# Mutating an antibody against a tick RING-domain protein

The target is a RING-type domain-containing protein from Amblyomma: MPPRSTRYTLVGFSAELDWRPLVFKEPLQTFRVCSACGLVRKRTAMLPCMHTFCEACYEQSAQEGARTCPRDGRRCEEQDVDWKDFQLEELLETEVGNARSNAGGS

The starting antibody Fv, numbered sequentially along each chain: VH: EVKLEESGGGLVQPGGSMKLSCATSGFYFNFYRMDWVRQSPEKGLEWVAEIKLKAYRLATYYAESVKGRFTISRDDSKRRVYLQMNTLRAEDTGIYYCTGTHQVDPGDQYWGQGTLVTVSA VL: DVVMTQTPLSLPVSLGNQASISCRSSQSLDDEYDEIELHWYLQKPGQSPKLLIYKVSNRASGVPDRFSGSGSGTDFTLKISRVEAEDLGVYFCSQTSHYPYTFGSGTKLEIK

Modelled complex:
Amino acid sequence: MPPRSTRYTLVGFSAELDWRPLVFKEPLQTFRVCSACGLVRKRTAMLPCMHTFCEACYEQSAQEGARTCPRDGRRCEEQDVDWKDFQLEELLETEVGNARSNAGGS
Amino acid sequence: EVKLEESGGGLVQPGGSMKLSCATSGFYFNFYRMDWVRQSPEKGLEWVAEIKLKAYRLATYYAESVKGRFTISRDDSKRRVYLQMNTLRAEDTGIYYCTGTHQVDPGDQYWGQGTLVTVSA
Amino acid sequence: DVVMTQTPLSLPVSLGNQASISCRSSQSLDDEYDEIELHWYLQKPGQSPKLLIYKVSNRASGVPDRFSGSGSGTDFTLKISRVEAEDLGVYFCSQTSHYPYTFGSGTKLEIK
Repeated sequence: MPPRSTRYTLVGFSAELDWRPLVFKEPLQTFRVCSACGLVRKRTAMLPCMHTFCEACYEQSAQEGARTCPRDGRRCEEQDVDWKDFQLEELLETEVGNARSNAGGS
Repeated sequence: EVKLEESGGGLVQPGGSMKLSCATSGFYFNFYRMDWVRQSPEKGLEWVAEIKLKAYRLATYYAESVKGRFTISRDDSKRRVYLQMNTLRAEDTGIYYCTGTHQVDPGDQYWGQGTLVTVSA
Repeated sequence: DVVMTQTPLSLPVSLGNQASISCRSSQSLDDEYDEIELHWYLQKPGQSPKLLIYKVSNRASGVPDRFSGSGSGTDFTLKISRVEAEDLGVYFCSQTSHYPYTFGSGTKLEIK
């Protein structure tokens, strides 16, 4: 089954696109979407278990002393985190129209 | 072990104020949106307010019946959520539950046991 | 506001039999781009509500597979294939597709 939604919110890419619920043709690849907050952000941490977290969510988890994935509990050492910076150009290759209704809480 | 424990309820006169607190532990509080839901025999279950994660700029939403009178807030460092209730009315009487829902996994949801608020002359 | 109407309000059932509870919303909960935000809860006496089913058909953690949900548009159903004594209590549907979030009035499941 595909991911449950094709509507995502971008943060940190551009003032024009940020915070607009955007509709994509297909669900985004899971590594583009934060496993904690569901936002699509530029800089992300990919853990060995393949869950990804935006920088803010990862740092919050690490500050609480966790050396485990906050999603599945698997052990993760800081040196095993693969940091990625996604570019707006990559995202524009998947962009479609903007949908505002029924996005929950707006 | 996950815990959500509401406190601060009790008897208050109409027009009075009261602040509810919900202490949480056993989960990554910062990744949960938090809601207050109340229950009374007359109206059943009634959603009251929601506060989003810090990642969503702590956005808040209110039931129309409480807008302007109630304020939801959260303190992520203490893992607590609050409900400030002003200008209380008899119809605000009920059991107030604190709930937390994981932002990306809505099946991951917790409820406290509730605190009774009675608004009576 | 989206009004959630449950039927029946009281449902006596013999242990081991099937139970079926209906929930109807005052407007469609369908969403072209997102999953339907229709959920089911069980409240046992003296307890807070507990999530059973989220987004129409997904069982919450620890919920037995005798519970199943279905529906779309305005019509939703919760089924319990073989009622057990631990299933007794009040069942609520709720929607989180639109603010304000709203709940049904409840269906009391009781032993016949």

All structures and binding outcomes here are computed, and none has been checked by experiment.

1. How does heavy-chain L53->Y / light-chain D31->N / light-chain Y54->R compare with the starting design in affinity? L53 in CDR-H2 touches target C37, D31 in CDR-L1 forms a salt bridge with target R7, and framework Y54 has no lasting contact. Prediction: it falls far short. The mutant cannot be placed reliably on the target. Crowding near target C37 or the lost charge could be responsible.

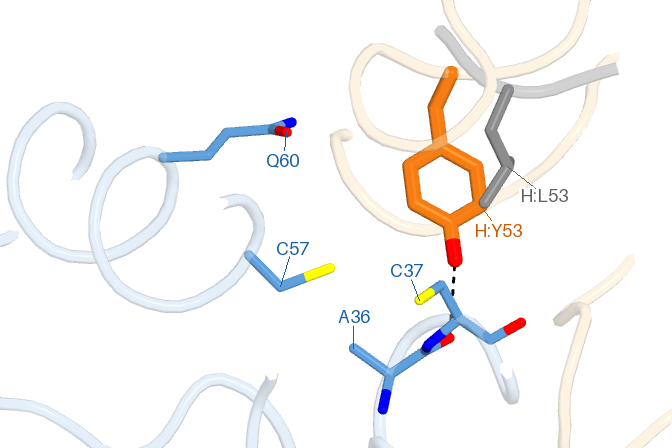
Heavy-chain L53->Y near target A36, C37, C57 and Q60, with the old side chain gray, the new one orange and the target blue. Dashes in these pictures mark polar contacts in a single prediction; only those that persist from model to model count as bonds in the text.

2. Does heavy-chain Y28->H / light-chain K55->Y hold the target more tightly? Y28 in CDR-H1 rests against target P70, while K55 in CDR-L2 makes no consistent contact. Prediction: seemingly not; its grip stays similar. H28 only grazes target P70, Y55 finds no partner, and heavy-chain F31 picks up target Q60. Position 28 appears to tolerate a smaller ring.

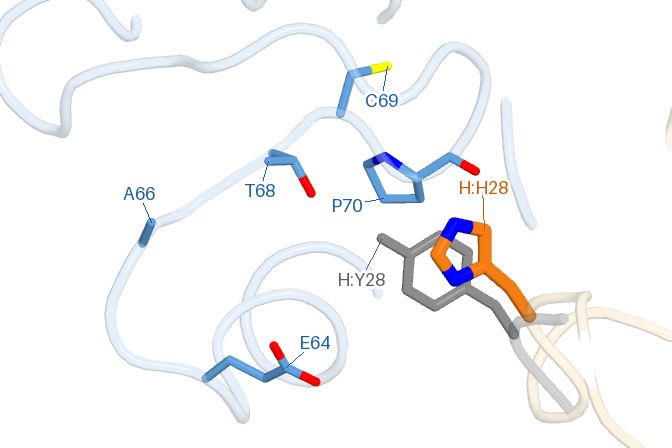
Heavy-chain Y28->H beside target E64, T68 and P70.

3. Does heavy-chain Y28->K / F31->G / L53->R make the association less stable? Y28 touches target P70, its CDR-H1 neighbor F31 covers target A36, C57 and P70, and L53 meets target C37. Prediction: yes, much less stable. No dependable binding position emerges. Glycine removes a hydrophobic side chain and the other mutations put charges beside a nonpolar patch, so any of them could be costly.

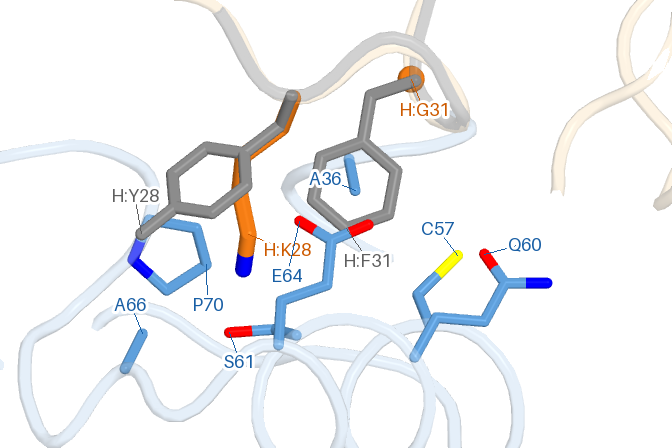
Heavy-chain Y28->K / F31->G overlaid on the earlier design's pose, near target A36, C57 and P70.

4. Would light-chain N58->D / S97->H bind more weakly than the best design so far, or more strongly? Neither N58 in CDR-L2 nor S97 in CDR-L3 touches the target consistently. Prediction: probably neither; roughly equal. The replacements make no lasting contact either, which likely explains the indifference.

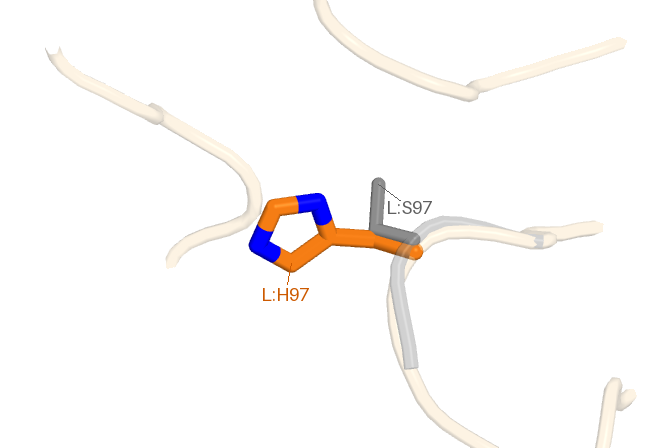
Light-chain S97->H, with no target residue close enough to draw.

5. Is heavy-chain N30->L / Y56->V an upgrade? N30 in CDR-H1 touches target Q60. Y56 in CDR-H2 lies against target C37 and L39 and hydrogen-bonds to the C37 backbone. Prediction: no, a downgrade. L30 keeps target Q60, but V56 retains only target L39. Valine is short and has no side-chain donor, so losing C37 is the likelier cause.

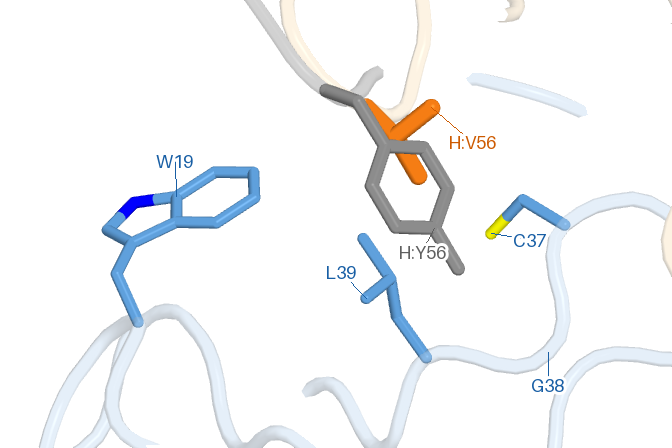
Heavy-chain Y56->V near target W19, C37 and L39.

6. Does heavy-chain N30->V / light-chain E35->P do anything to binding? N30 touches target Q60, and E35 in CDR-L1 leans on target R4. Prediction: yes, it strengthens it. V30 keeps target Q60, and P35 settles against target P3 and S5. Heavy-chain F31 also gains target S61, and light-chain N58 gains target P2. Proline may stiffen the loop against the target's N-terminal tail, though valine could contribute too. This becomes the best design so far.

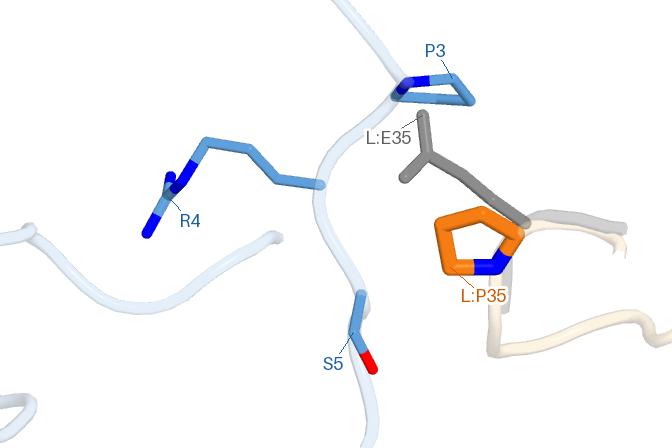
Light-chain E35->P alongside target P3, R4 and S5.

7. How does heavy-chain Y56->Q / R57->F / D105->P compare in affinity with the best design so far? Y56 holds target C37 and L39, R57 in CDR-H2 touches target W19, and D105 in CDR-H3 forms a salt bridge with target R71. Prediction: it falls far short. The model finds no convincing arrangement for the complex. Losing the aromatic ring, losing the salt bridge or constraining CDR-H3 could each matter.

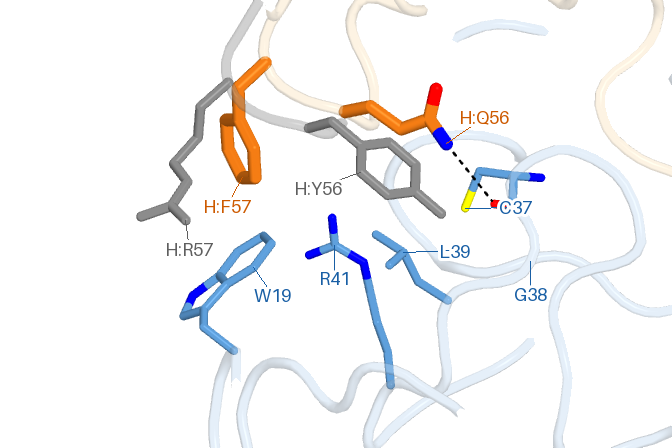
Heavy-chain Y56->Q / R57->F near target W19, C37, L39 and R41.

8. Does heavy-chain Y28->F / light-chain D34->V grip more tightly? Y28 touches target P70, while D34 in CDR-L1 hydrogen-bonds to target S5 and forms a salt bridge with target R7. Prediction: seemingly not; the grip is similar. F28 keeps target P70 and adds A66. V34 still touches target R7 but gives up the polar bonds, and light-chain D31 and Y33 lose their hold on that arginine. These salt bridges may be worth little, perhaps because water competes for them.

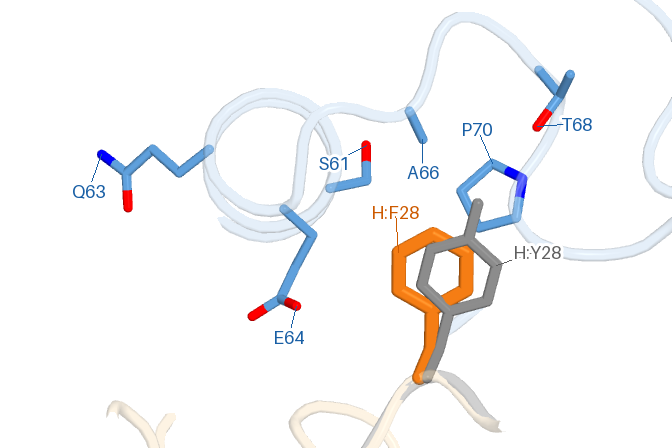
Heavy-chain Y28->F among target E64, A66 and P70.

9. Does heavy-chain Y28->F / K54->E destabilize the association? Y28 rests on target P70, and K54 in CDR-H2 just brushes target Q60. Prediction: no, stability is about the same. F28 touches target S61, E64 and P70, while E54 remains at the fringe of target Q60. Neither the tyrosine hydroxyl nor the charge at 54 seems important here.

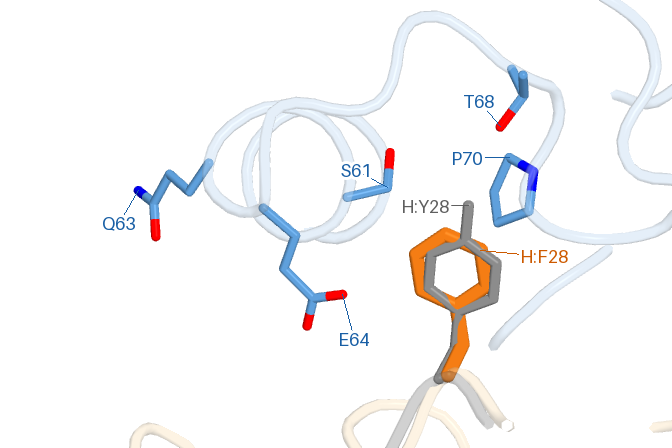
Heavy-chain Y28->F near target S61, E64 and P70.

10. Would heavy-chain K54->Y / heavy-chain Y56->W / light-chain N58->W bind more weakly or more strongly? K54 grazes target Q60, Y56 holds target C37 and L39, and N58 touches target P2. Prediction: more strongly, most likely. W56 preserves the hydrogen bond to the target's C37 backbone, presumably through its indole NH, and spreads across target T9, W19 and L39. W58 covers target M1, P2 and P3, while Y54 has no firm contact. The broad tryptophan rings probably bury more nonpolar surface. All three mutations are carried forward.

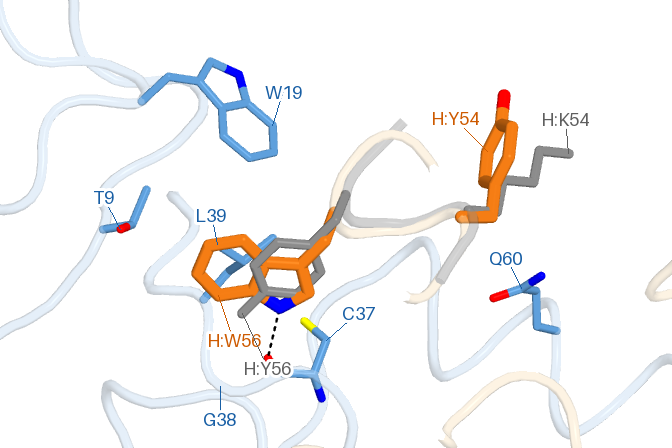
Heavy-chain Y56->W / K54->Y with target T9, W19, C37, L39 and Q60.

11. Is heavy-chain F31->L / light-chain T96->Q an upgrade? F31 contacts target A36, C57, S61 and P70, whereas T96 in CDR-L3 has no regular partner. Prediction: yes, an upgrade. L31 keeps all but target S61, and Q96 stays clear of the target. In the heavy chain, Y28 gains target S61, Y54 gains target A56, and the A55 backbone hydrogen-bonds to target R41, while W56 loses target T9 and V104 loses target S35. The smaller leucine may let the loops reseat, though its effect is not isolated. This is now the best design so far.

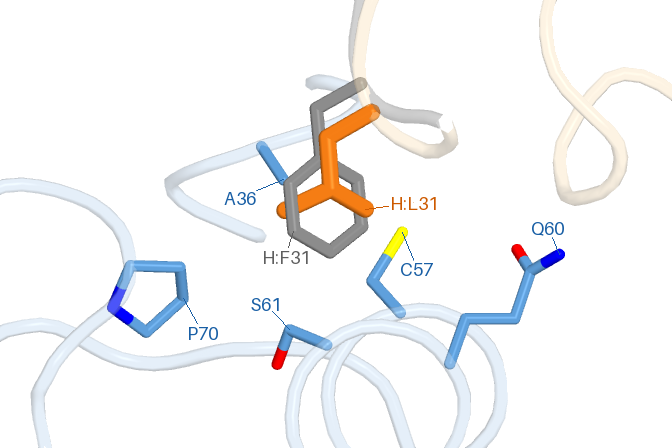
Heavy-chain F31->L against target A36, C57 and P70.

12. Does heavy-chain V30->N / L31->F / Y54->E change binding at all? V30 touches target Q60, L31 covers target A36, C57 and P70, and Y54 now meets target A56 and Q60. Prediction: not really, it's neutral. N30 only skims target Q60, F31 regains target S61, and E54 loses contact. Heavy-chain hydrogen bonds to target R41, Q60 and T68 disappear, but contacts with target T9 and S35 return and light-chain K55 bonds to the target's P3 backbone. These shifts may cancel, which cautions against crediting L31 alone for the earlier gain.

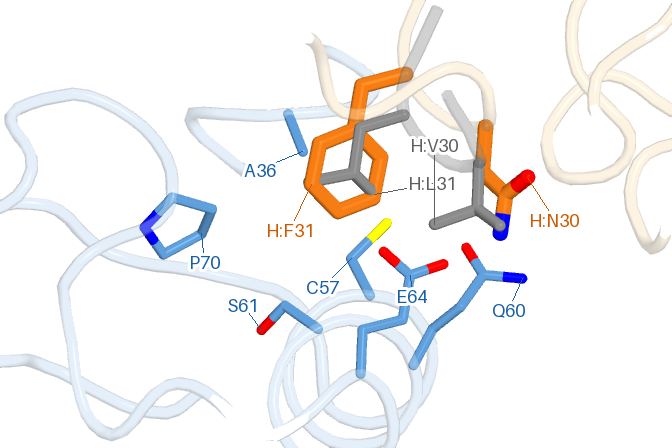
Heavy-chain L31->F / V30->N near target A36, C57, Q60 and P70.

13. How does heavy-chain V30->I / Y54->L compare in affinity with the best design so far? Both old residues touch target Q60, and Y54 also reaches target A56. Prediction: it falls short. I30 keeps target Q60, but L54 hardly reaches it, and heavy-chain framework D76 loses its hydrogen bond to it. Light-chain K55 gains a bond to the target's P3 backbone. Similar losses were tolerated in the previous mutant, so the contacts do not fully explain this result.

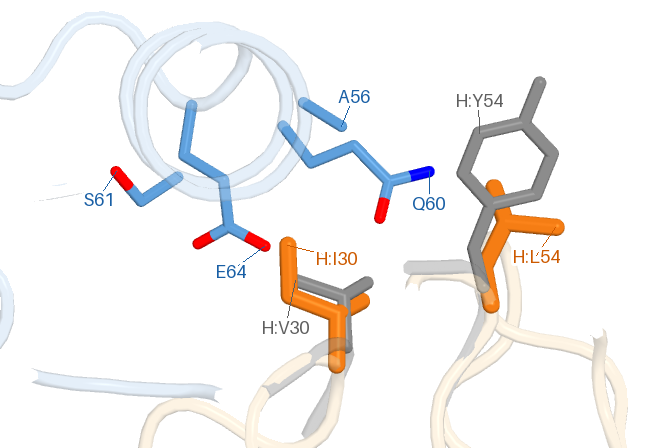
Heavy-chain V30->I / Y54->L beside target A56 and Q60.

14. Does heavy-chain R57->P / light-chain Y33->G hold on more tightly? R57 touches target W19. Y33 in CDR-L1 lies against target R7 and V23, and its backbone hydrogen-bonds to target S5 and T6. Prediction: seemingly not; its grip loosens greatly. P57 still meets target W19, and G33 keeps the backbone bonds and adds one to target R7. However, the ring's packing is gone, even as light-chain E32 moves in on target V23, and heavy-chain contacts with target C37, Q60 and S61 thin out. The missing ring or a proline-distorted CDR-H2 could be responsible.

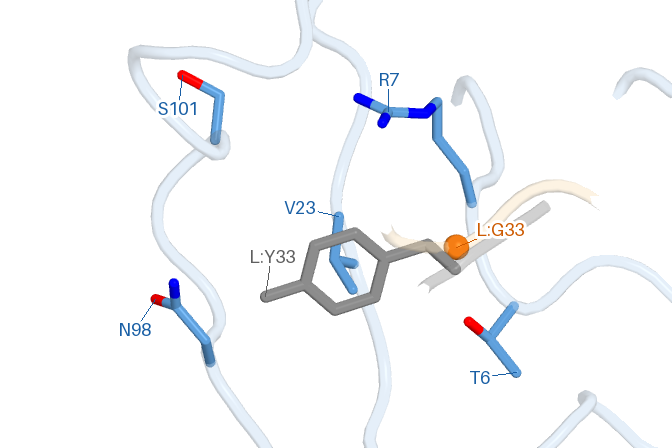
Light-chain Y33->G near target T6, R7 and V23.

15. Does light-chain W58->N / H98->Y make the association less stable? W58 covers target M1, P2 and P3, while H98 in CDR-L3 has no lasting contact. Prediction: yes, it becomes less stable. Neither replacement engages the target, and light-chain Y54 loses target P2 as well. This suggests that the tryptophan helps secure the tail, as aromatic rings often do with prolines.

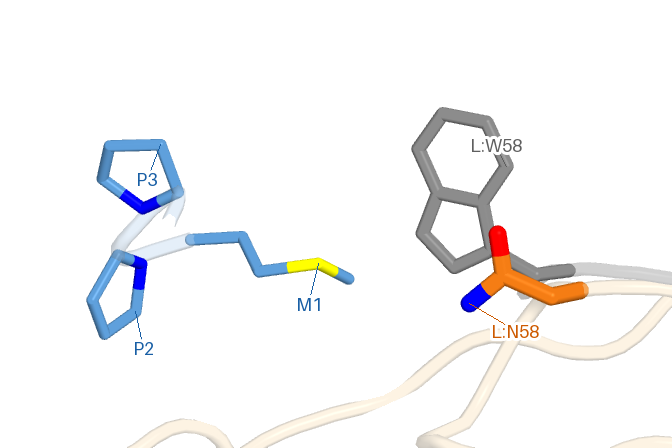
Light-chain W58->N beside target M1, P2 and P3.

16. Would heavy-chain Y54->S / W56->P bind more weakly or more strongly? Y54 touches target A56 and Q60, and W56 contacts target W19 and L39 while hydrogen-bonding to the target's C37 backbone. Prediction: far more weakly, most likely. The mutant has no well-defined position on the target. Proline offers neither a broad ring nor a hydrogen-bond donor and may bend the loop, though serine could add to the loss.

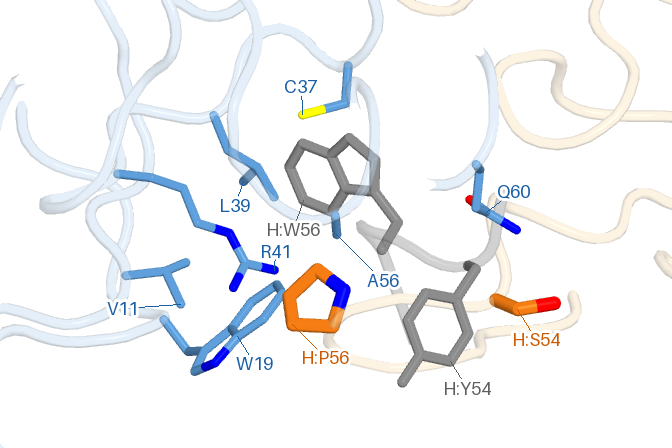
Heavy-chain W56->P / Y54->S overlaid on the earlier design's pose, near target W19, C37, L39 and Q60.

The best design overall is mutant 11, with a confidently modelled interface and far better predicted binding than the start. It carries heavy-chain N30->V / F31->L / K54->Y / Y56->W and light-chain E35->P / N58->W / T96->Q.

Its sequence is: VH: EVKLEESGGGLVQPGGSMKLSCATSGFYFVLYRMDWVRQSPEKGLEWVAEIKLYAWRLATYYAESVKGRFTISRDDSKRRVYLQMNTLRAEDTGIYYCTGTHQVDPGDQYWGQGTLVTVSA VL: DVVMTQTPLSLPVSLGNQASISCRSSQSLDDEYDPIELHWYLQKPGQSPKLLIYKVSWRASGVPDRFSGSGSGTDFTLKISRVEAEDLGVYFCSQQSHYPYTFGSGTKLEIK

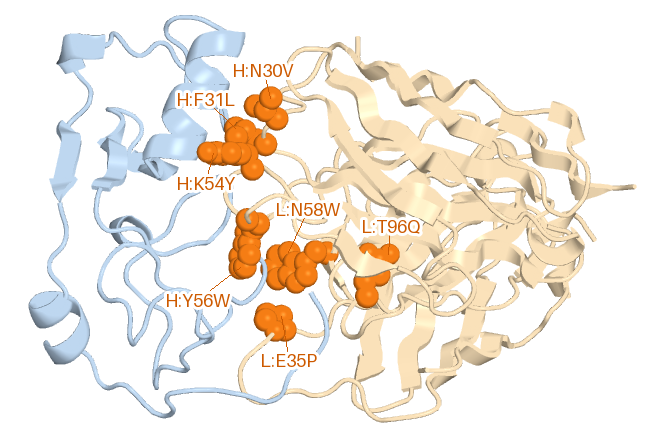
The final complex, with the target pale blue, the binder pale orange and the side chains that differ from the start as orange spheres.

What does this target want from a binder? Around target C37, the predictions favor a large aromatic hydrogen-bond donor at heavy-chain 56, with tryptophan also reaching target W19 and L39. Heavy-chain L53, A55, Q103 and V104 complete that site. The patch at target A36, C57 and P70 suits leucine or phenylalanine at heavy-chain 31, with a ring at 28. Near target Q60, the best design uses heavy-chain V30 and Y54, though neither appears essential.

Along the target's N-terminal stretch, the predictions favor light-chain W58, P35 and Y33, rings that supply packing surface. Salt bridges to target R7 look negotiable, while the one from heavy-chain D105 to target R71 was only removed alongside other changes.

The mutations to avoid, judged only in combination, are nonaromatic residues at heavy-chain 56, bulkier ones at heavy-chain 53, proline in CDR-H2, glycine at heavy-chain 31 or light-chain 33, and giving up light-chain W58.